# Nanobody substitutions against an unannotated Actinomycetes protein

The nanobody covered an exposed strand edge and the neighbouring helical surface of its target, an unannotated protein from an Actinomycetes bacterium. The strand offered backbone hydrogen bonds, and between strand and helix lay a hydrophobic patch bordered by charged residues. All structures and binding outcomes described here came from computation, not from experiment.

Target sequence: MDDSLVARVDLKADRKTRTLIVRSAHWEEQRPTDGVERLTAVVRDAAHWRGLENIVVEDWGDASRDLRRALG

Starting nanobody: QVQLQESGGGLVQAGGSLRLSCAASGYIFSINYMGWYRQAPGKEREFVAAIVNGVILLYADSVKGRFTISRDNAKNTVYLQMNSLKPEDTAVYYCAARLRGRPNEYYWGQGTQVTVSS

A model of the two together, with the target as the first chain:
Amino acid sequence: MDDSLVARVDLKADRKTRTLIVRSAHWEEQRPTDGVERLTAVVRDAAHWRGLENIVVEDWGDASRDLRRALG
Amino acid sequence: QVQLQESGGGLVQAGGSLRLSCAASGYIFSINYMGWYRQAPGKEREFVAAIVNGVILLYADSVKGRFTISRDNAKNTVYLQMNSLKPEDTAVYYCAARLRGRPNEYYWGQGTQVTVSS
């Protein structure tokens, strides 16, 4: 049991477009108030670590809209 | 320095399950990323799943819904529960960790072989 979890994200890399695709993003229970900021930082770091220049967020999951808006 | 010890690999038939474990020891206070990568023969090592800051779970799309990553904070151990295994999941699975403040430096375990037969 991971009762301190904030979010779950499913990722796909598209090498042809050098894009990290967030296929889905879901909030967990017991989310902190800065959850969107923390999730956005993690997704940006994941793209950076994999050498991917772009991030696209698809419409699946209850955190996807907030994440897309925060990424700009 | 951080040491990572993997266990739990093996041979399993398609549709089966395995649970991998990775225990971290050494200077573990700064670990803010633990996760799993895998490498099949002739292919590049690819991301599978990770826990970031202990609270954010990341999954590769190819394992979504079949694999679950979890952590035992008291033991500094990360688990990968692998269900509905497919032959294409066959690979050496590596535990990886990163330290806060060293964002470009991964620590790796020795790897554990997972073989899924049809």

Residues are numbered sequentially along each chain, without an antibody numbering scheme. In the starting model, binder residues Val55, Leu57 and Tyr59 of CDR2, with framework Asp61, made backbone hydrogen bonds along the target from Val6 to Leu11. Binder Val52, Ile56 and Leu58 gathered around target Val42, while binder Phe47 and Arg98 met target Arg50 and Trp49, respectively. Each mutant was made from, and compared with, the parent sequence, meaning the best design up to that point.

1. V55E/L57E/L58W made predicted affinity fall sharply. The mutant could not be placed reliably on the target, so its contacts were unknown. Two carboxylates had replaced CDR2 side chains lying against target Val6 and Leu5, and a bulky indole had replaced the leucine facing target Val9, Leu11 and Val42. Any of these could have been responsible.

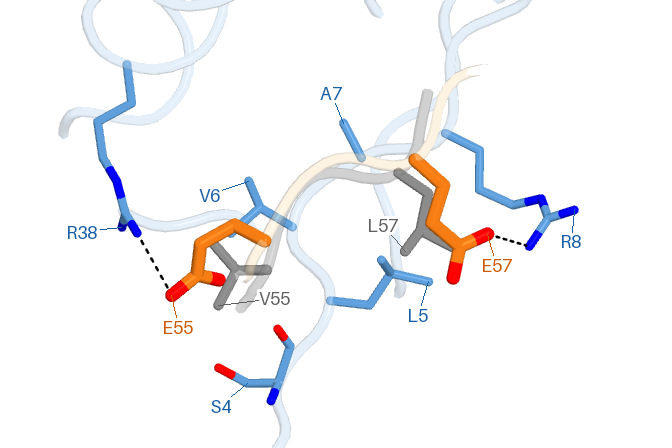
V55E and L57E are shown near target Leu5, Val6 and Arg8, with old side chains gray, new ones orange and target residues blue. Each close-up shows one of several predicted models, with close polar atoms joined by dashes; the text follows the consensus of the predictions, so the two can differ.

2. L58V/N104W underperformed badly in silico and gave no dependable complex. Valine may have been too short to fill the hydrophobic space occupied by binder Leu58. In CDR3, tryptophan also added bulk where Asn104 had only grazed target His48.

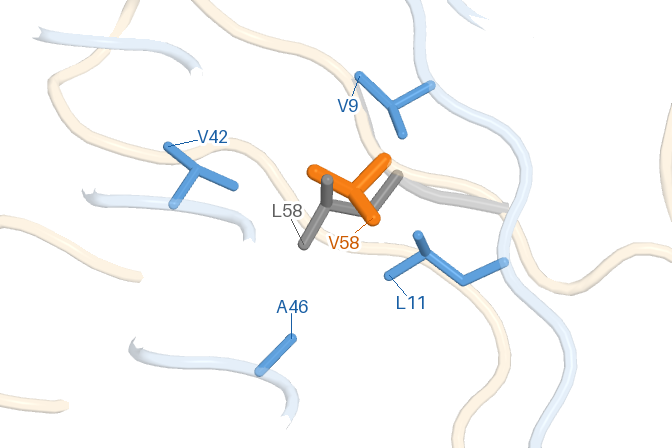
L58V is shown with target Val9, Leu11, Val42 and Ala46.

3. Y33R/V55I was predicted to diminish binding greatly. Binder Tyr33, in CDR1, had made no consistent target contact, and isoleucine added just one carbon beside target Ser4 and Val6. The old contacts did not explain the loss, and no trustworthy new ones emerged.

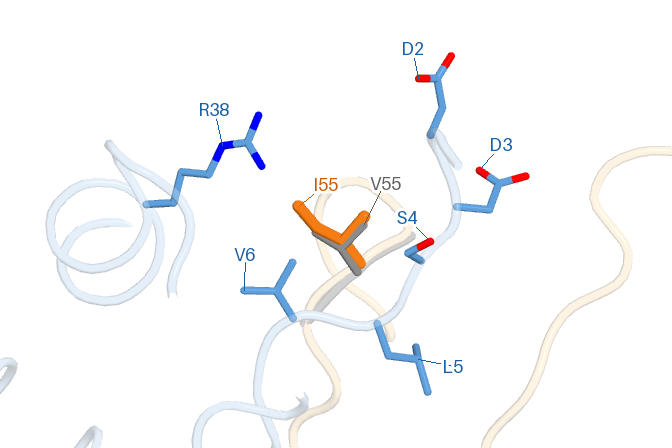
V55I appears beside target Ser4, Val6 and Arg38.

4. G54V/V55T left predicted affinity about unchanged and was not carried forward. Binder Gly54 had brushed target Leu5, whereas Val54 rested against target Asp3, which binder Asn73 now also contacted. Thr55 kept the valine's contacts and added hydrogen bonds to target Arg38 and the Ala7 backbone. The cost of stripping water from polar groups may have offset these additions.

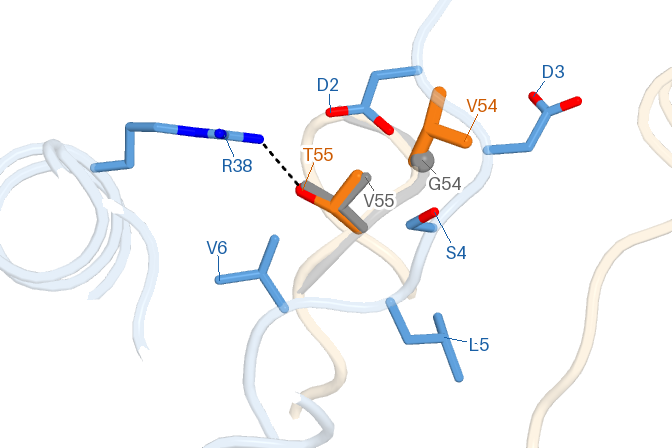
G54V and V55T are drawn with target Asp3, Ser4, Val6 and Arg38.

5. With L58I/R98H, predicted affinity fell steeply, and the binding mode became uncertain. Isoleucine branches closer to the backbone than leucine and may have fitted poorly against target Val9, Leu11 and Val42. Alternatively, histidine may have lacked the reach that let Arg98 of CDR3 lie against target Trp49.

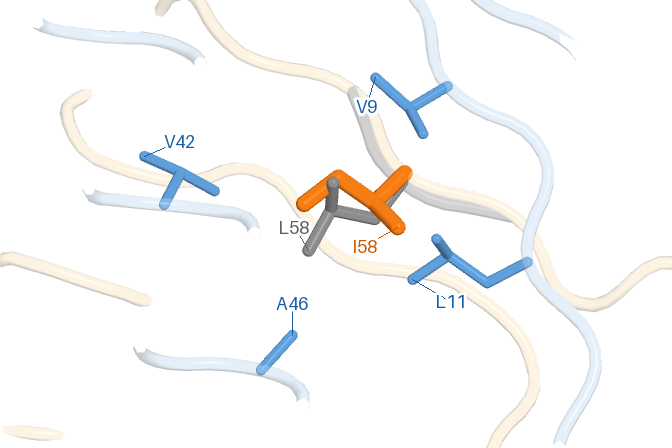
L58I is laid onto the parent's pose near target Val9, Leu11 and Val42.

6. V55I/L57P greatly underperformed the parent sequence in silico, with no reliable placement. Binder Leu57 had paired its backbone with target Ala7 and Val9. Proline lacks an amide hydrogen and plausibly broke that pairing, although V55I, shared with mutant 3, could not be cleared.

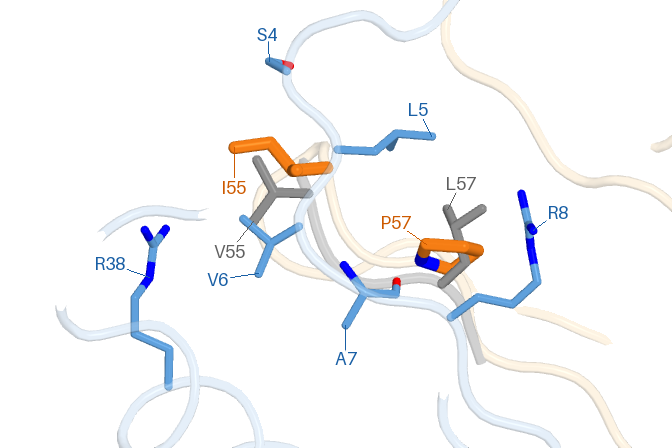
V55I and L57P are overlaid on the parent's pose beside target Leu5, Val6, Ala7 and Arg8.

7. N53L/L57F/Y59H was predicted to diminish binding severely. In the parent's CDR2, Asn53 had lightly touched target Val42, while Leu57 and Tyr59 had both leaned on target Arg8. Changing both neighbours of that arginine may have disturbed the strand pairing, but the model was too uncertain to tell.

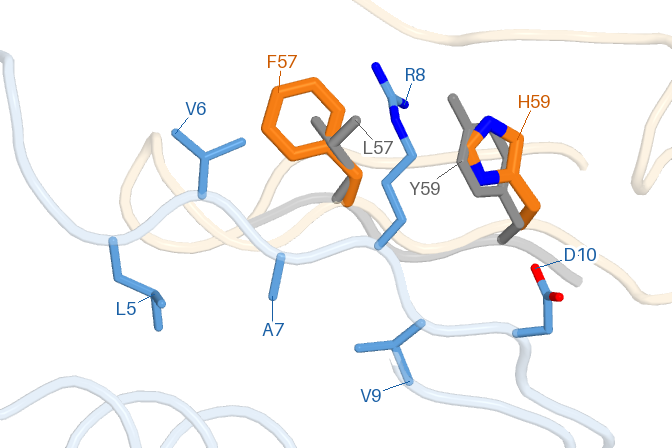
L57F and Y59H are shown along the target from Leu5 to Asp10.

8. L58F/N104D brought a large fall in predicted affinity and no credible pose. A rigid ring may have crowded the patch around target Val42 that had accommodated binder Leu58. The new negative charge in CDR3, near target His48 in the parent, could not be judged separately.

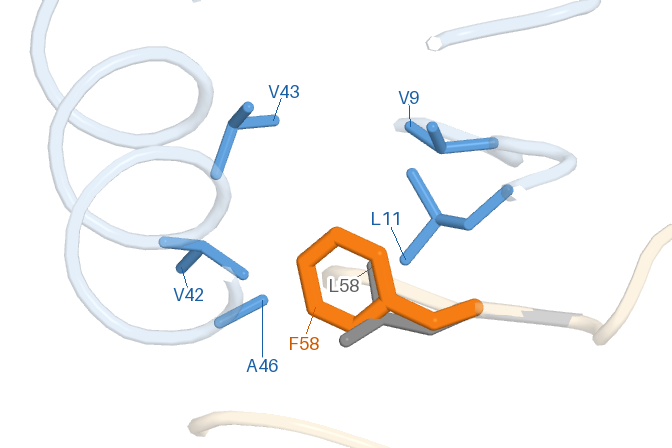
L58F is superimposed on the parent's pose among target Val9, Leu11, Val42 and Ala46.

9. I56V/L57F underperformed by a wide margin in silico, leaving its contacts unresolved. Binder Ile56 had reached Arg38, Leu39 and Val42 on the target helix, and trimming it may have loosened that fit. As in mutant 7, phenylalanine also added bulk at the position facing target Leu5 and Arg8.

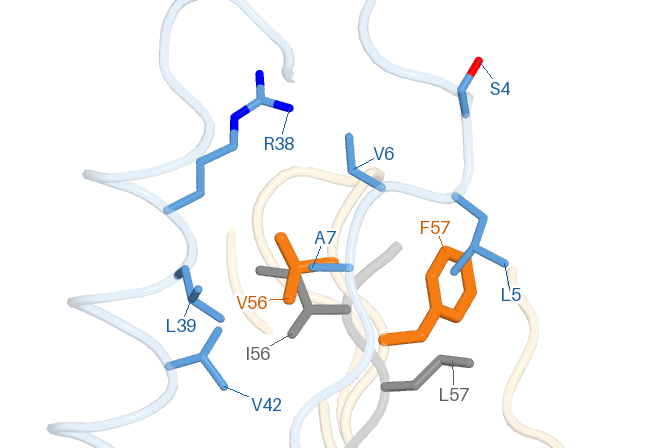
I56V and L57F appear with target Leu5, Arg38, Leu39 and Val42.

10. For V55F/I56V/P103I, predicted affinity fell, though less drastically. The mutant put a ring at the position beside target Val6, again shortened binder Ile56, and removed a CDR3 proline that had skimmed target Trp49. Without a dependable complex, the cause stayed open.

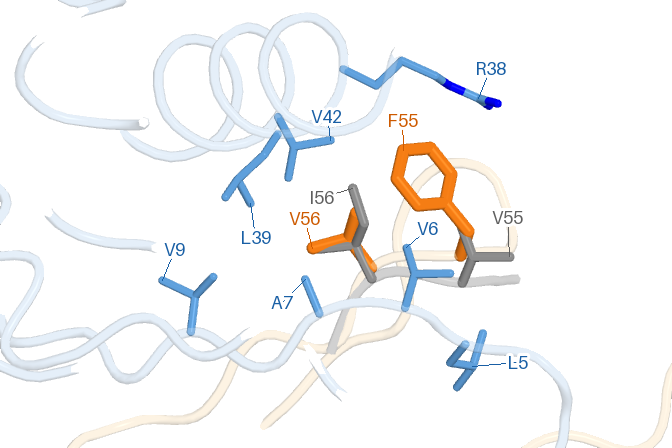
V55F and I56V are drawn near target Val6, Arg38, Leu39 and Val42.

11. G54S/Y106D was predicted to diminish binding strongly, and no clear pose emerged. Binder Gly54 and Tyr106 had made only glancing contact with target Leu5 and Trp49, respectively, which did not explain so large an effect. Nor was glycine indispensable, since mutant 4 had tolerated valine there.

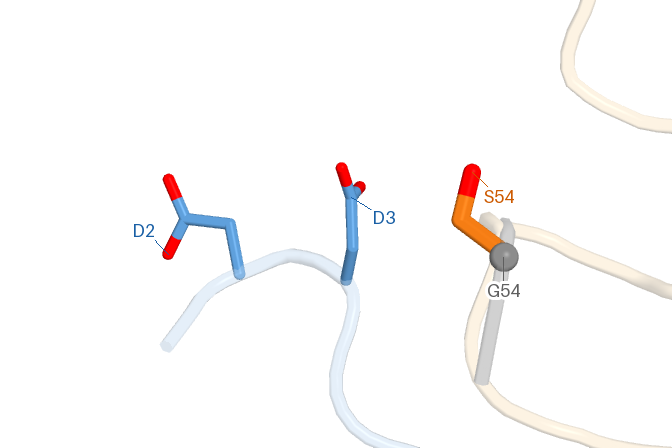
G54S is shown beside target Asp2 and Asp3.

12. V55R/L58F heavily underperformed in silico and could not be positioned reliably. Arginine brought length and charge to the CDR2 position beside target Ser4 and Val6. As in mutant 8, phenylalanine replaced the leucine facing the hydrophobic patch, making it a recurring suspect.

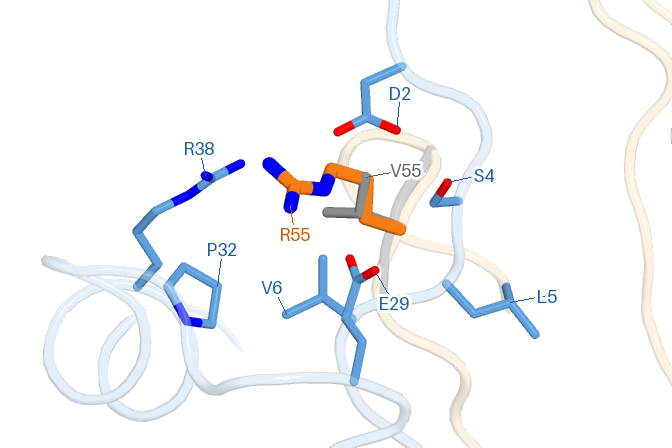
V55R appears with target Ser4, Val6, Glu29 and Arg38.

13. Y33H/I56T/L57Y caused predicted affinity to fall far below the parent's. Besides the CDR1 change, it put a hydroxyl where binder Ile56 had met target Leu39 and Val42, and another aromatic ring in place of binder Leu57. Either might have spoiled the fit, though the new contacts could not be established.

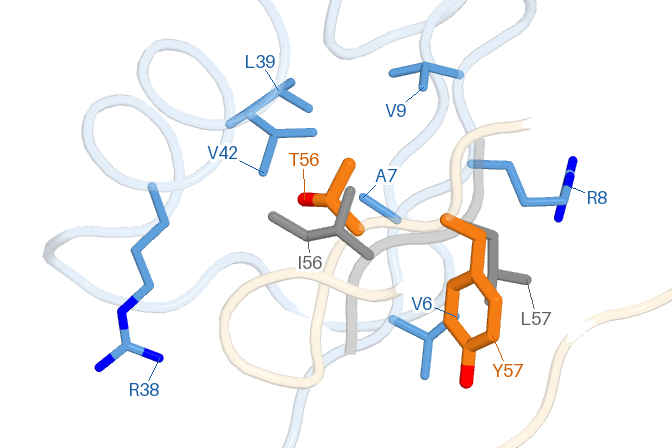
I56T and L57Y are shown with target Arg8, Leu39 and Val42.

14. R98W/P103V was predicted to diminish binding substantially, giving no settled complex even with CDR2 intact. Both CDR3 residues had faced target Trp49, Arg98 closely and Pro103 marginally. Arginine can stack its charged group on an indole, and losing such an interaction was one possible cause.

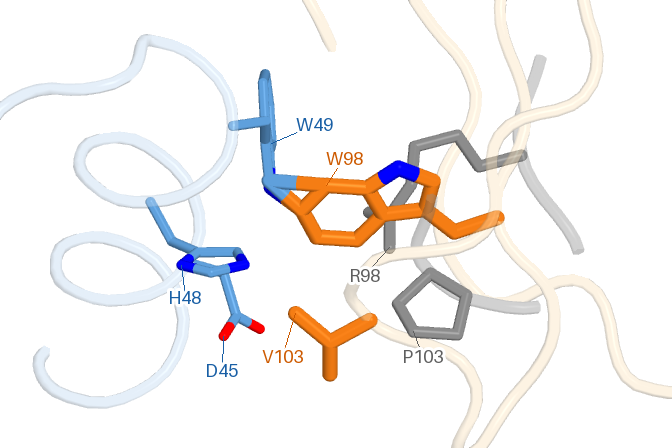
R98W and P103V are drawn with target Asp45, His48 and Trp49.

15. V55R/N104D outperformed the parent sequence in silico and replaced it. Binder Arg55 kept the backbone pairing with target Val6 and added a hydrogen bond to the Ser4 backbone, despite lying near the like charge of target Arg38. Binder Asp104 turned a faint contact with target His48 into a hydrogen bond. Neither substitution could be credited alone, but each had fared poorly alongside L58F, which pointed to Phe58 as the liability in mutants 8 and 12.

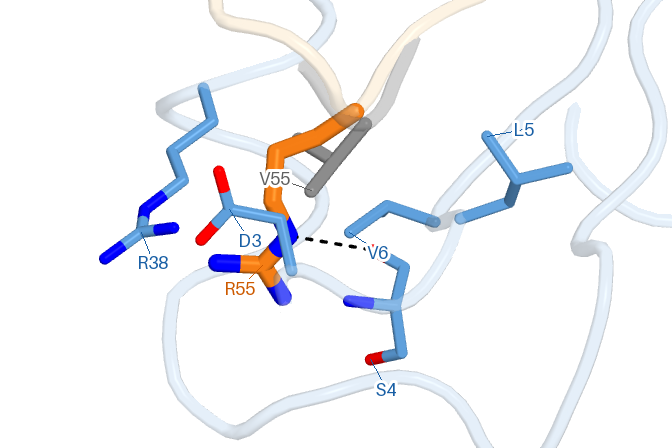
V55R is shown near target Ser4, Val6 and Arg38.

16. With F29S/L57E/R98K, predicted affinity fell sharply from that of the new parent, and no reliable pose remained. Phe29 in CDR1 had lacked a stable target contact, though it may have supported its own loop. Glutamate, despite the nearby target Arg8, probably suited target Leu5 poorly, and lysine lacked arginine's flat group for meeting target Trp49.

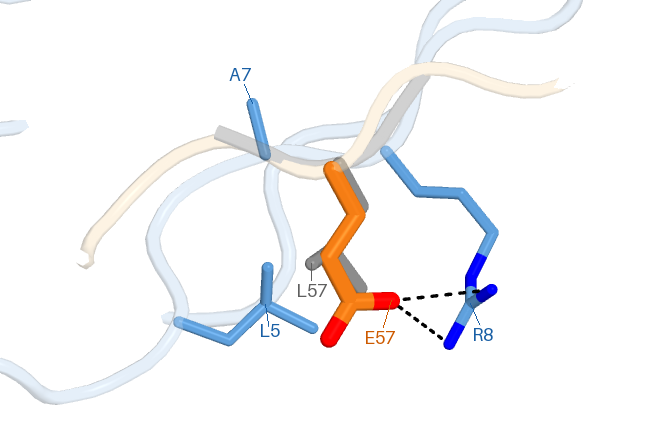
L57E appears beside target Leu5, Ala7 and Arg8.

17. L57V/Y59I/Y106I was predicted to boost binding, and this mutant became the parent sequence. Binder Val57 preserved the leucine's contacts. Ile59 kept its backbone bonds to target Val9 and Leu11 but rested against Asp10 instead of Arg8. Binder Asp61 also gained contact with Asp10, including a backbone hydrogen bond, despite their like charges, while Ile106 lost the tyrosine's slight contact with target Trp49. Valine and isoleucine favor strand conformations, so they may have steadied the pairing.

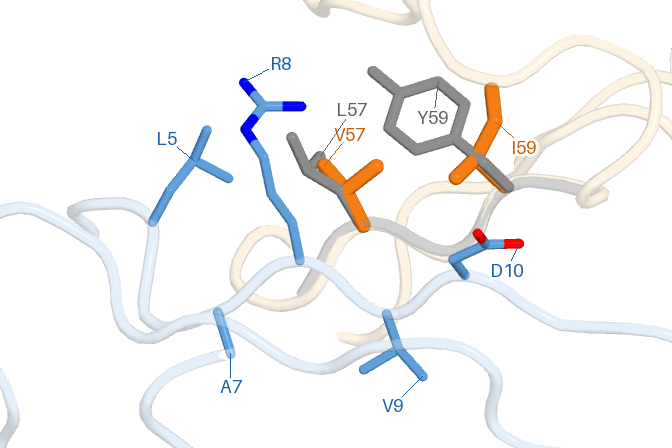
L57V and Y59I are drawn along target Leu5, Ala7, Arg8, Val9 and Asp10.

18. I59Y/I106F made predicted affinity fall and was not kept. The restored Tyr59 returned to target Arg8, and binder positions 59 and 61 both lost their contacts with target Asp10. Binder Phe106 gained contact with target Trp49, yet the pair was a net loss. This suggested that Ile59 mattered, although position 106 had changed too.

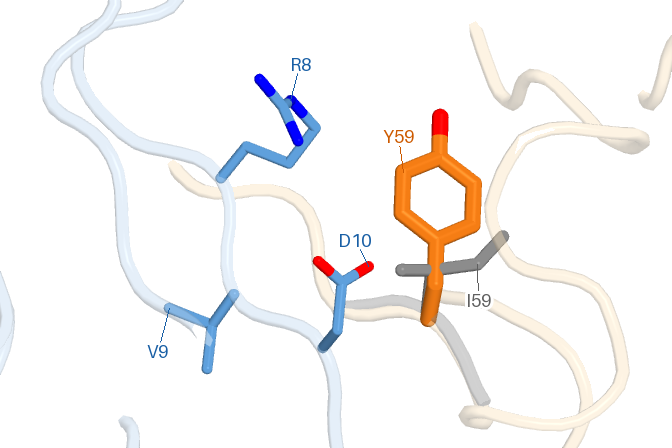
I59Y is shown with target Arg8, Val9 and Asp10.

The best design overall was mutant 17, which carried V55R/L57V/Y59I/N104D/Y106I relative to the start. It far outperformed the starting nanobody in silico, and its interface was modelled with confidence.

Final nanobody: QVQLQESGGGLVQAGGSLRLSCAASGYIFSINYMGWYRQAPGKEREFVAAIVNGRIVLIADSVKGRFTISRDNAKNTVYLQMNSLKPEDTAVYYCAARLRGRPDEIYWGQGTQVTVSS

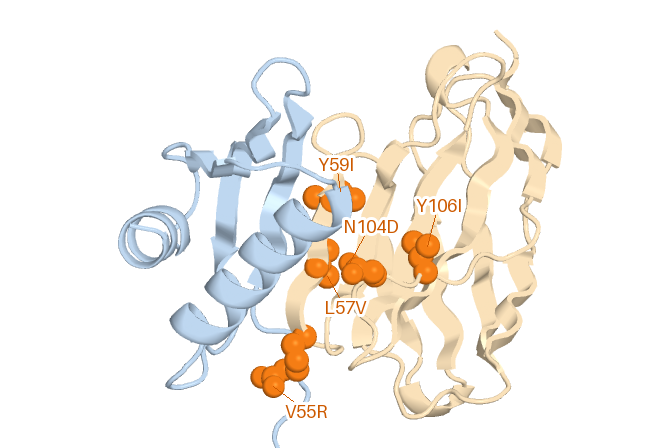
The whole final complex is shown with the target pale blue, the binder pale orange and the side chains that differ from the start as orange spheres.

The predictions favored a binder that paired its backbone with the target from Val6 to Leu11, through positions 55, 57, 59 and 61. Valine at 57 and isoleucine at 59 suited that strand together, and position 55 accepted arginine or threonine, both able to donate hydrogen bonds. Val52, Ile56 and Leu58 supplied aliphatic side chains for the patch around target Val42. Around this core, binder Asp61 and Lys64 formed salt bridges with target Arg23 and Asp10, respectively. On the helix, binder Tyr33 and Arg98 met target Trp49, binder Phe47 met Arg50, and binder Asp104 hydrogen-bonded to His48.

The predictions argued against replacing binder Leu58 or Arg98, shortening Ile56, or putting proline, glutamate or an aromatic ring at position 57. Because every mutant combined substitutions, these preferences remained inferences, but even conservative changes at 56 and 58 came only in mutants with lower predicted affinity.